Q: The target is the ribonuclease P protein component: MVKLAFPRELRLLTPSHFTFVFQQPQRAGTPQITILGRLNELGHPRIGLTVAKKHVKRAHERNRIKRLTRESFRLHQHALPSMDFVVLVKKGVADLDNRALTEALEKLWRRHCRQAPAS

The starting binder is a nanobody, numbered sequentially along its chain: QGQLVESGGGLVQPGGSLRLSCADAGDDDDRLSMAWYRQAPGKERELVARIVMDRYQYYADFVKGRFTISRDNAKSTLYLQMNSLKPEDTAMYYCARNRLFGSGDLYWGQGTRVTVSA

Predicted structure:
């Protein structure tokens, strides 16, 4: 059975993992969220999140945004190319309710799928 | 049975070829990513190949160079061309669609059996 778990292997954990993406990213964004992506050779995607206090002042909103973003990634993990993704939030992201945030993320996942380099 | 119907399995000699088909009656948005998985008796289901937006293709290491995944959007059909078949390729082969882009459910066909033996 193929599972929708979110183990540590699906996470960007070290500075070098983030640097890898920043060196040669493909980019998709809305005014409130940017997702950078770079192909890896692992056979599965990975995600790292940055929800800076300067952009989202209230802790419960940072936690809400992190939770919804991780959930969206977890649910789409088998549909995405083998890419390392970095999610960067901007001002205004907390003004998106759960539906709007989820829809924005799905739009961005779809854009990354369309931009992924051909094999 | 969901909206995925596999066909094209059968008995083939080592070194032979088969072309698996997966008819998909689902929504076009649900077909952004499709895959073939296989399951041999007593083993867990494993990824064989994935295609994303008809552009990105991933192949498991055990398959590399022998199988080709493709999709015909006009026919709403996913294919797996299997060449240089080996006895260890014997398994039930399943088509999968990731409905998360449309409904949130992972969708499987019922499978088609491939048997590779002399």
């Amino acid at each position: 059975m193929v599972k929708l778990a979110f183990p540590r292997e699906l996470r960007l954990l070290t500075p070098s993992h983030f640097t890898f993406v920043f060196q040669q990213p493909q980019r998709a964004g809305t005014p409130q969220i940017t997702i950078l992506g770079r192909l890896n050779e692992l056979g599965h995607p990975r995600i790292g999140l940055t929800v800076a206090k300067k952009h989202v002042k209230r802790a419960h909103e940072r936690n809400r945004i992190k939770r919804l973003t991780r959930e969206s990634f977890r649910l789409h993990q088998h549909a995405l190319p083998s890419m390392d993704f970095v999610v960067l939030v901007k001002k205004g992201v907390a003004d998106l309710d759960n539906r709007a945030l989820t829809e924005a993320l799905e739009k961005l996942w779809r854009r990354h799928c369309r931009q992924a380099p051909a094999s | 049975q969901g909206q995925l119907v596999e066909s094209g399995g059968g008995l083939v000699q080592p070194g032979g070829s088969l072309r698996l088909s997966c008819a998909d009656a689902g929504d076009d948005d649900d077909r952004l990513s499709m895959a073939w998985y296989r399951q041999a008796p007593g083993k867990e289901r494993e990824l064989v190949a994935r295609i994303v937006m008809d552009r990105y293709q991933y192949y498991a290491d055990f398959v590399k160079g022998r199988f080709t995944i493709s999709r015909d959007n006009a026919k709403s059909t996913l294919y797996l061309q299997m060449n240089s078949l080996k006895p260890e390729d014997t398994a039930m082969y399943y088509c999968a669609r990731n409905r998360l882009f449309g409904s949130g459910d992972l969708y499987w066909g019922q499978g088609t059996r491939v048997t590779v033996s002399a």

A: All structures and binding changes here are computed predictions, not laboratory measurements.

Q: The first step is Leu106 to Lys, in the binder's CDR3. What happens?

A: Leu106 rests against target Val2. With lysine, predicted binding is greatly reduced, and no reliable complex emerges. A charged side chain is probably a poor partner for the nonpolar valine.

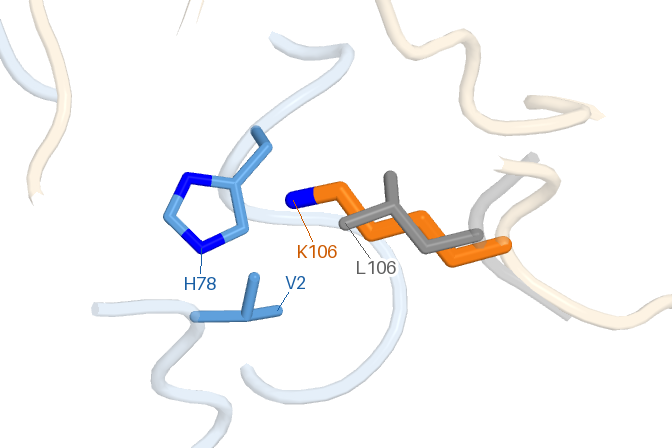
Leu106 to Lys, with the old side chain gray, the new one orange, and target Val2 and His78 blue. Throughout, dashed lines are the polar contacts of just the one model drawn; only those that persist from model to model count as bonds in the text.

Q: What about Ser33 to Met, in CDR1?

A: Ser33 sits against target Ala79 and hydrogen bonds to its backbone. The variant scores far below the start, and its placement is uncertain. Methionine lacks the hydroxyl for that bond and may be too long for the space.

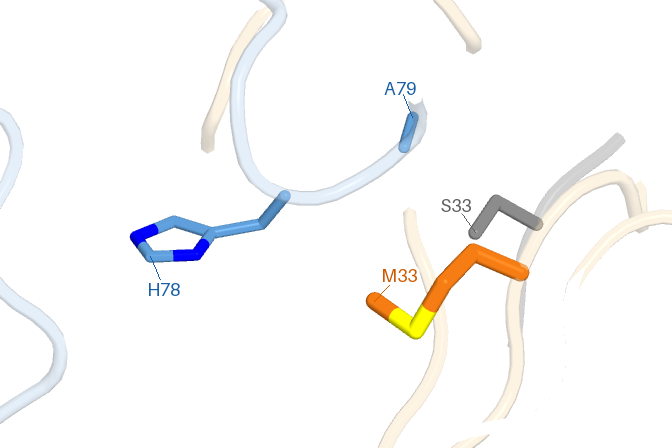
Ser33 to Met, beside target His78 and Ala79.

Q: And Tyr58 to Phe, in CDR2?

A: Tyr58 lies against target Gly43. Predicted binding is essentially unchanged. Phenylalanine keeps that contact, suggesting that the hydroxyl adds little here. The start remains the best design so far.

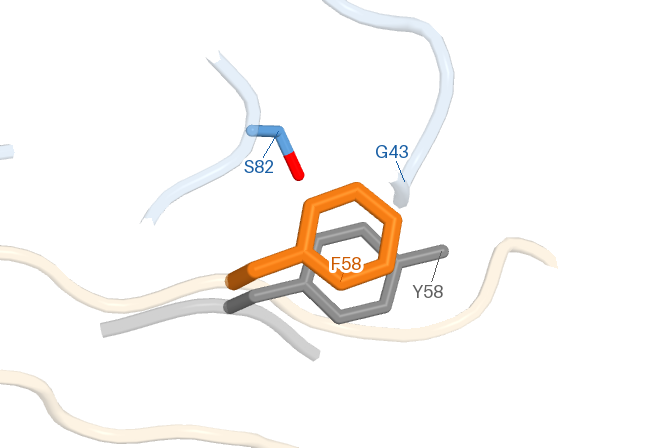
Tyr58 to Phe, with target Gly43 and Ser82.

Q: How does Leu100 to Ala fare in CDR3?

A: Leu100 touches target His76 and also hydrogen bonds to it through its own backbone. The predicted effect is strongly negative, leaving no dependable pose. Alanine could still offer the backbone bond, so the loss of leucine's nonpolar bulk is the likelier cause.

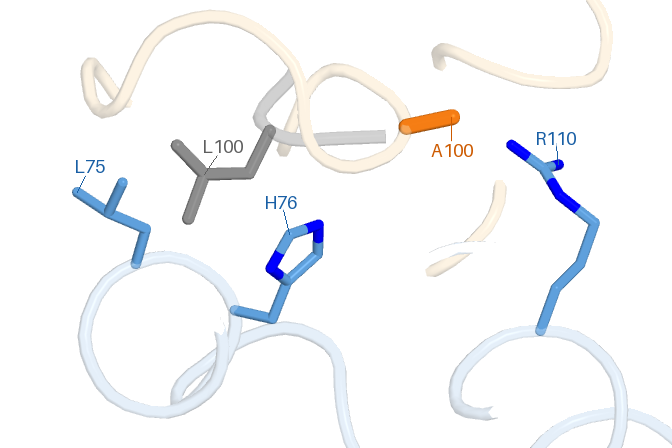
Leu100 to Ala, overlaid on the earlier pose, with target Leu75, His76 and Arg110.

Q: What does Val52 to Trp do in CDR2?

A: Val52 contacts target Cys113. Predicted binding is sharply reduced, and the new contacts cannot be assigned with confidence. A spot that fits a compact valine may have no room for tryptophan's double ring.

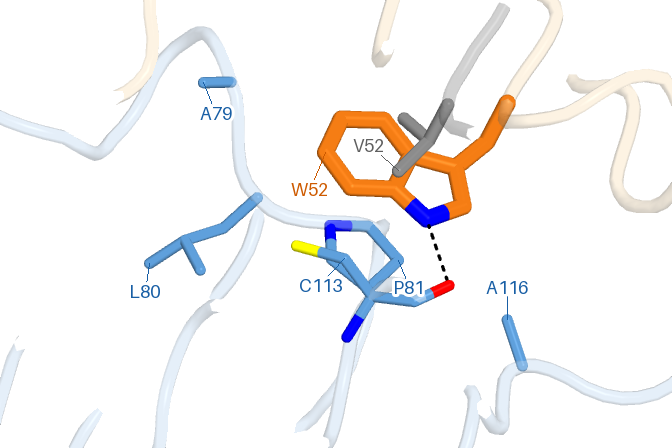
Val52 to Trp, near target Ala79, Pro81 and Cys113.

Q: And Tyr56 to Phe, in the same loop?

A: Tyr56 nestles against target Leu39 and Pro81 and hydrogen bonds to Ser82. This variant scores far below the start, with no clear bound arrangement. Only the hydroxyl is removed, which points to its hydrogen bond as important.

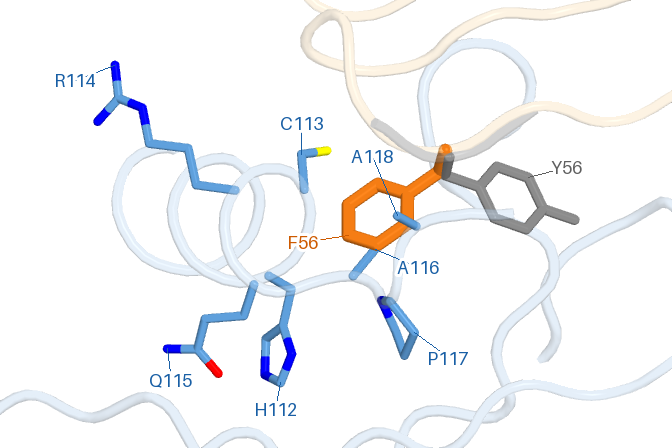
Tyr56 to Phe, overlaid on the earlier pose, with target His112 through Ala118.

Q: What about its neighbor, Arg55 to Ile?

A: Arg55 hydrogen bonds to the backbone of target Arg114 and Ala116, and pairs backbone to backbone with Ser119. The predicted effect is negative, and the pose is uncertain. Isoleucine's side chain cannot donate hydrogen bonds, so it probably gives up arginine's hold on the target's tail.

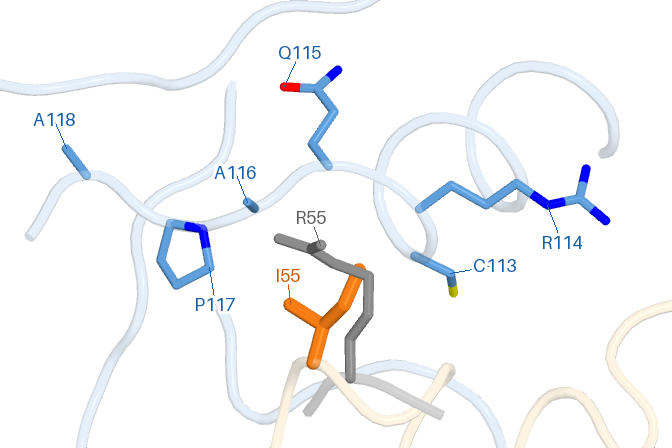
Arg55 to Ile, alongside target Cys113 through Ala118.

Q: How about Gln57 to Thr, also in CDR2?

A: The backbone of Gln57 hydrogen bonds to target Ser119. Predicted binding is much reduced, without a trustworthy pose. A backbone contact alone does not explain this, though threonine's branching close to the main chain might distort the loop.

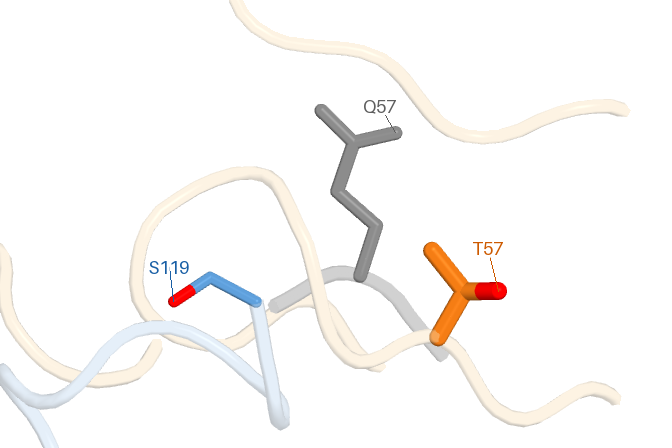
Gln57 to Thr, next to target Ser119.

Q: What follows from Phe101 to Thr, in CDR3?

A: Phe101 leans on target Arg110. The variant scores above the start and becomes the best design so far. Threonine only grazes target His76, Glu106 and Arg110, but the backbone of binder Gly102 gains a hydrogen bond to Glu106. Binder Leu32 and Arg55 also reach target Arg114 and Ala118, respectively, while binder Met53 loses target Cys113. Removing the ring may let the surrounding loops settle more favorably.

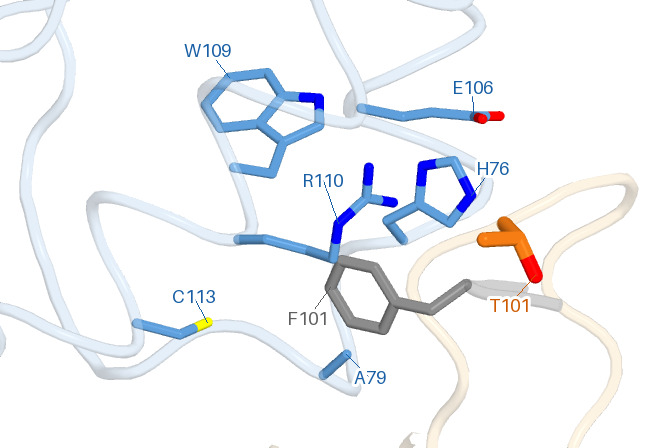
Phe101 to Thr, among target His76, Glu106 and Arg110.

Q: With Thr101 carried forward, what does Leu106 to Lys do?

A: Leu106 still touches target Val2. The predicted effect is again strongly negative, and the binder cannot be placed reliably. The likely mismatch between charge and a nonpolar contact seems to persist.

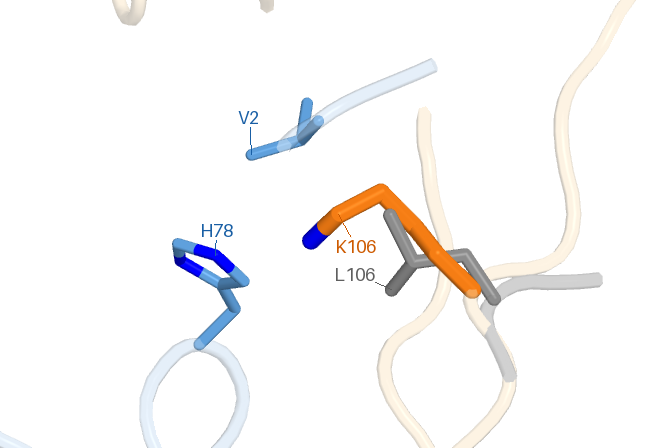
Leu106 to Lys, with target Val2 and His78.

Q: And Ser33 to Leu?

A: Ser33 is the CDR1 residue that touches target Ala79 and bonds to its backbone. The leucine variant scores far below the best design so far, with no credible pose. As with methionine, a larger side chain that cannot replace the hydrogen bond appears unsuitable.

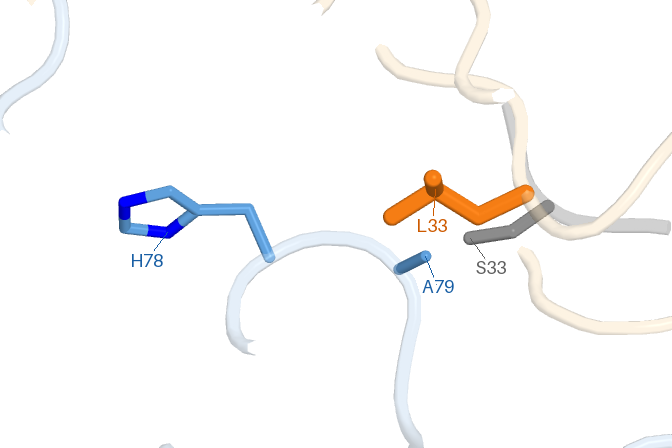
Ser33 to Leu, overlaid on the earlier pose, with target His78 and Ala79.

Q: The next step is Asn98 to Ser, in CDR3. How does it compare?

A: Asn98 lies against target Ala79. Predicted binding is improved, so Ser98 joins Thr101 in the best design so far. Serine keeps the Ala79 contact, and binder Leu106 now meets target His78. Binder Leu32 loses target Arg114, and binder Tyr56 loses target Ser119. A smaller polar residue may fit more easily, though these mixed changes do not settle the reason.

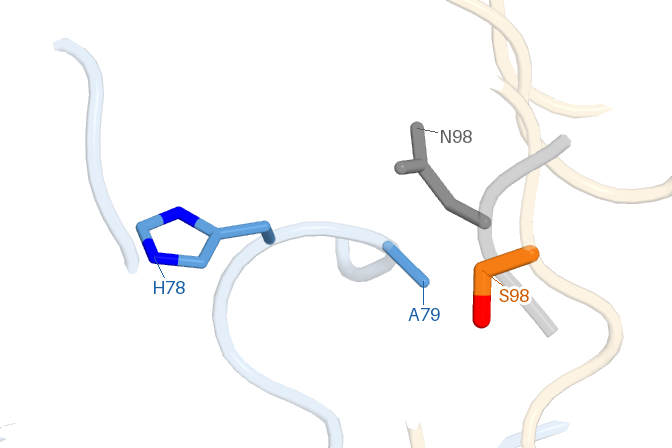
Asn98 to Ser, beside target His78 and Ala79.

Q: What about Leu106 to Lys with Ser98 in place?

A: Leu106 now contacts both Val2 and His78 of the target. Predicted binding is greatly reduced, and the pose is unresolved. The same result in three backgrounds suggests that this position prefers leucine's nonpolar surface to a positive charge.

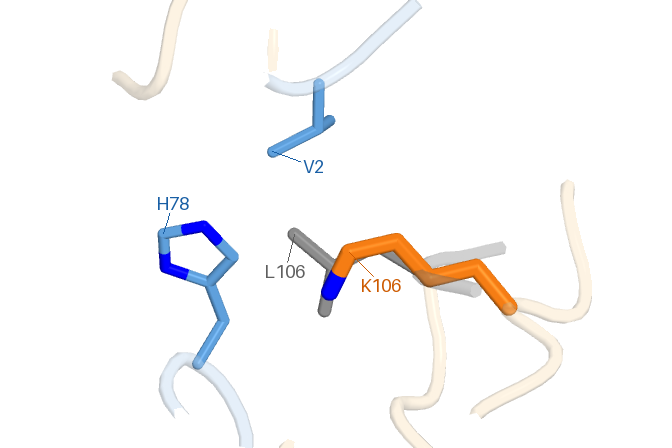
Leu106 to Lys, near target Val2 and His78.

Q: And Tyr58 to Glu, in CDR2?

A: Tyr58 rests on target Gly43. The predicted effect is positive, and Glu58 is carried forward. Glutamate hydrogen bonds to both the backbone and the side chain of target Ser82. Binder Leu32 regains target Arg114 and binder Tyr56 regains target Ser119, while binder Leu106 loses target His78. Since phenylalanine makes little difference here, the gain plausibly comes from trading a ring contact for the carboxylate's hydrogen bonds.

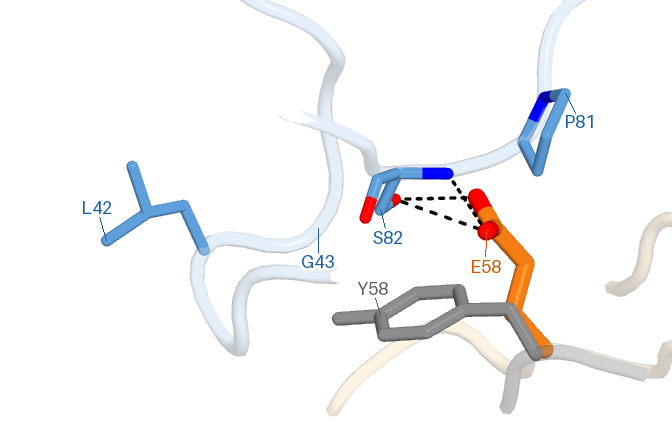
Tyr58 to Glu, with target Gly43, Pro81 and Ser82.

Q: What happens with Gly104 to Gln, in CDR3?

A: Gly104 just brushes target Leu75 and His76. The variant scores far below the best design so far, and its contacts are uncertain. Glutamine may crowd the target, or the loop may need a backbone shape that glycine adopts more easily.

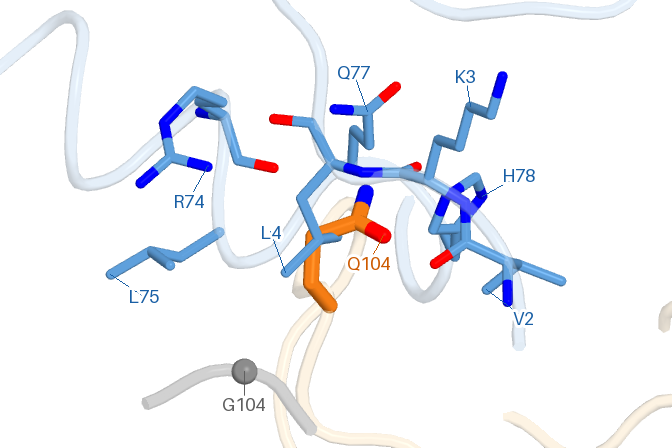
Gly104 to Gln, overlaid on the earlier pose, with target Val2, Leu4, Leu75 and His78.

Q: How does Leu32 to Glu fare in CDR1?

A: Leu32 lies against target Arg110 and Arg114. Predicted binding is reduced. Glutamate stays against Arg110 and forms a salt bridge with it, but loses Arg114. Binder Met53 gains contact with target Arg110 and Cys113, and binder Gln57 with target Ser119. However, binder Tyr56 loses its contact with Ser119 and its bond to the backbone of target Ser82. Those losses may outweigh the salt bridge.

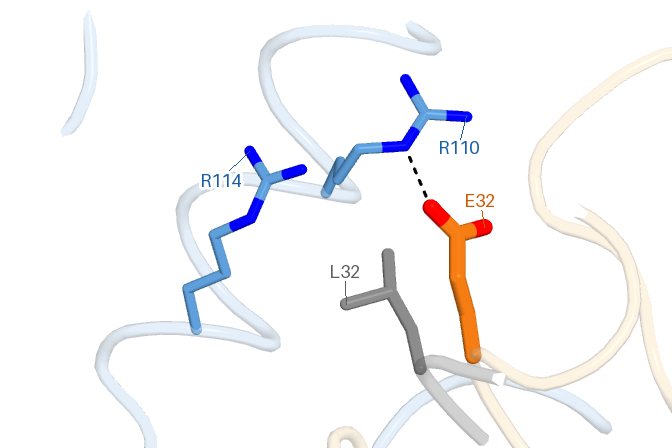
Leu32 to Glu, with target Arg110 and Arg114.

Q: Which design is best overall?

A: The one combining Phe101 to Thr, Asn98 to Ser and Tyr58 to Glu. It scores far above the start, and its interface is predicted with confidence.

Its sequence is: QGQLVESGGGLVQPGGSLRLSCADAGDDDDRLSMAWYRQAPGKERELVARIVMDRYQEYADFVKGRFTISRDNAKSTLYLQMNSLKPEDTAMYYCARSRLTGSGDLYWGQGTRVTVSA

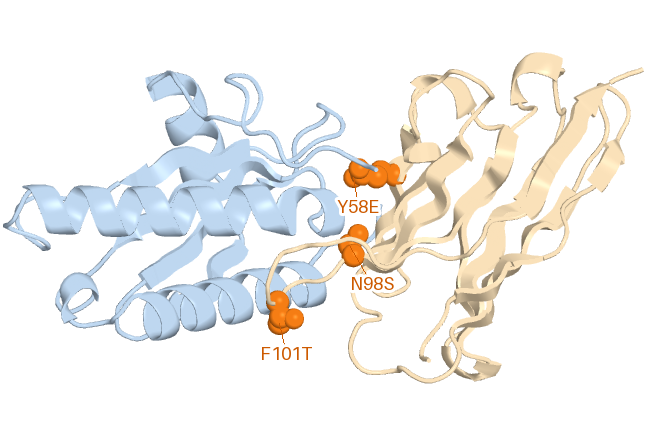
The whole final complex, with the target pale blue, the binder pale orange, and side chains that differ from the start as orange spheres.

Q: So what does this target want from a binder?

A: The predictions favor hydrogen bonds to the target's backbone: from binder Ser33 to Ala79, Arg50 to His78, Arg55 to Arg114 and Ala116, and both Tyr56 and Glu58 to Ser82. Around these, they favor nonpolar packing, with compact Val52 on target Pro81 and Cys113, Leu100 among target His76, Ala79, Arg110 and Cys113, and Leu32 along target Arg110 and Arg114. Framework Tyr37 and Trp108 cover target Val2, though no edit tests them or Arg50.

They also favor small polar residues at binder positions 98 and 101, and keeping Gln57, Gly104 and Leu106. They argue against bulk at 33 or 52, trimming Leu100, removing the polar groups of Arg55 or Tyr56, and placing lysine at 106. Glutamate at 32 is disfavored too, even though it forms a salt bridge.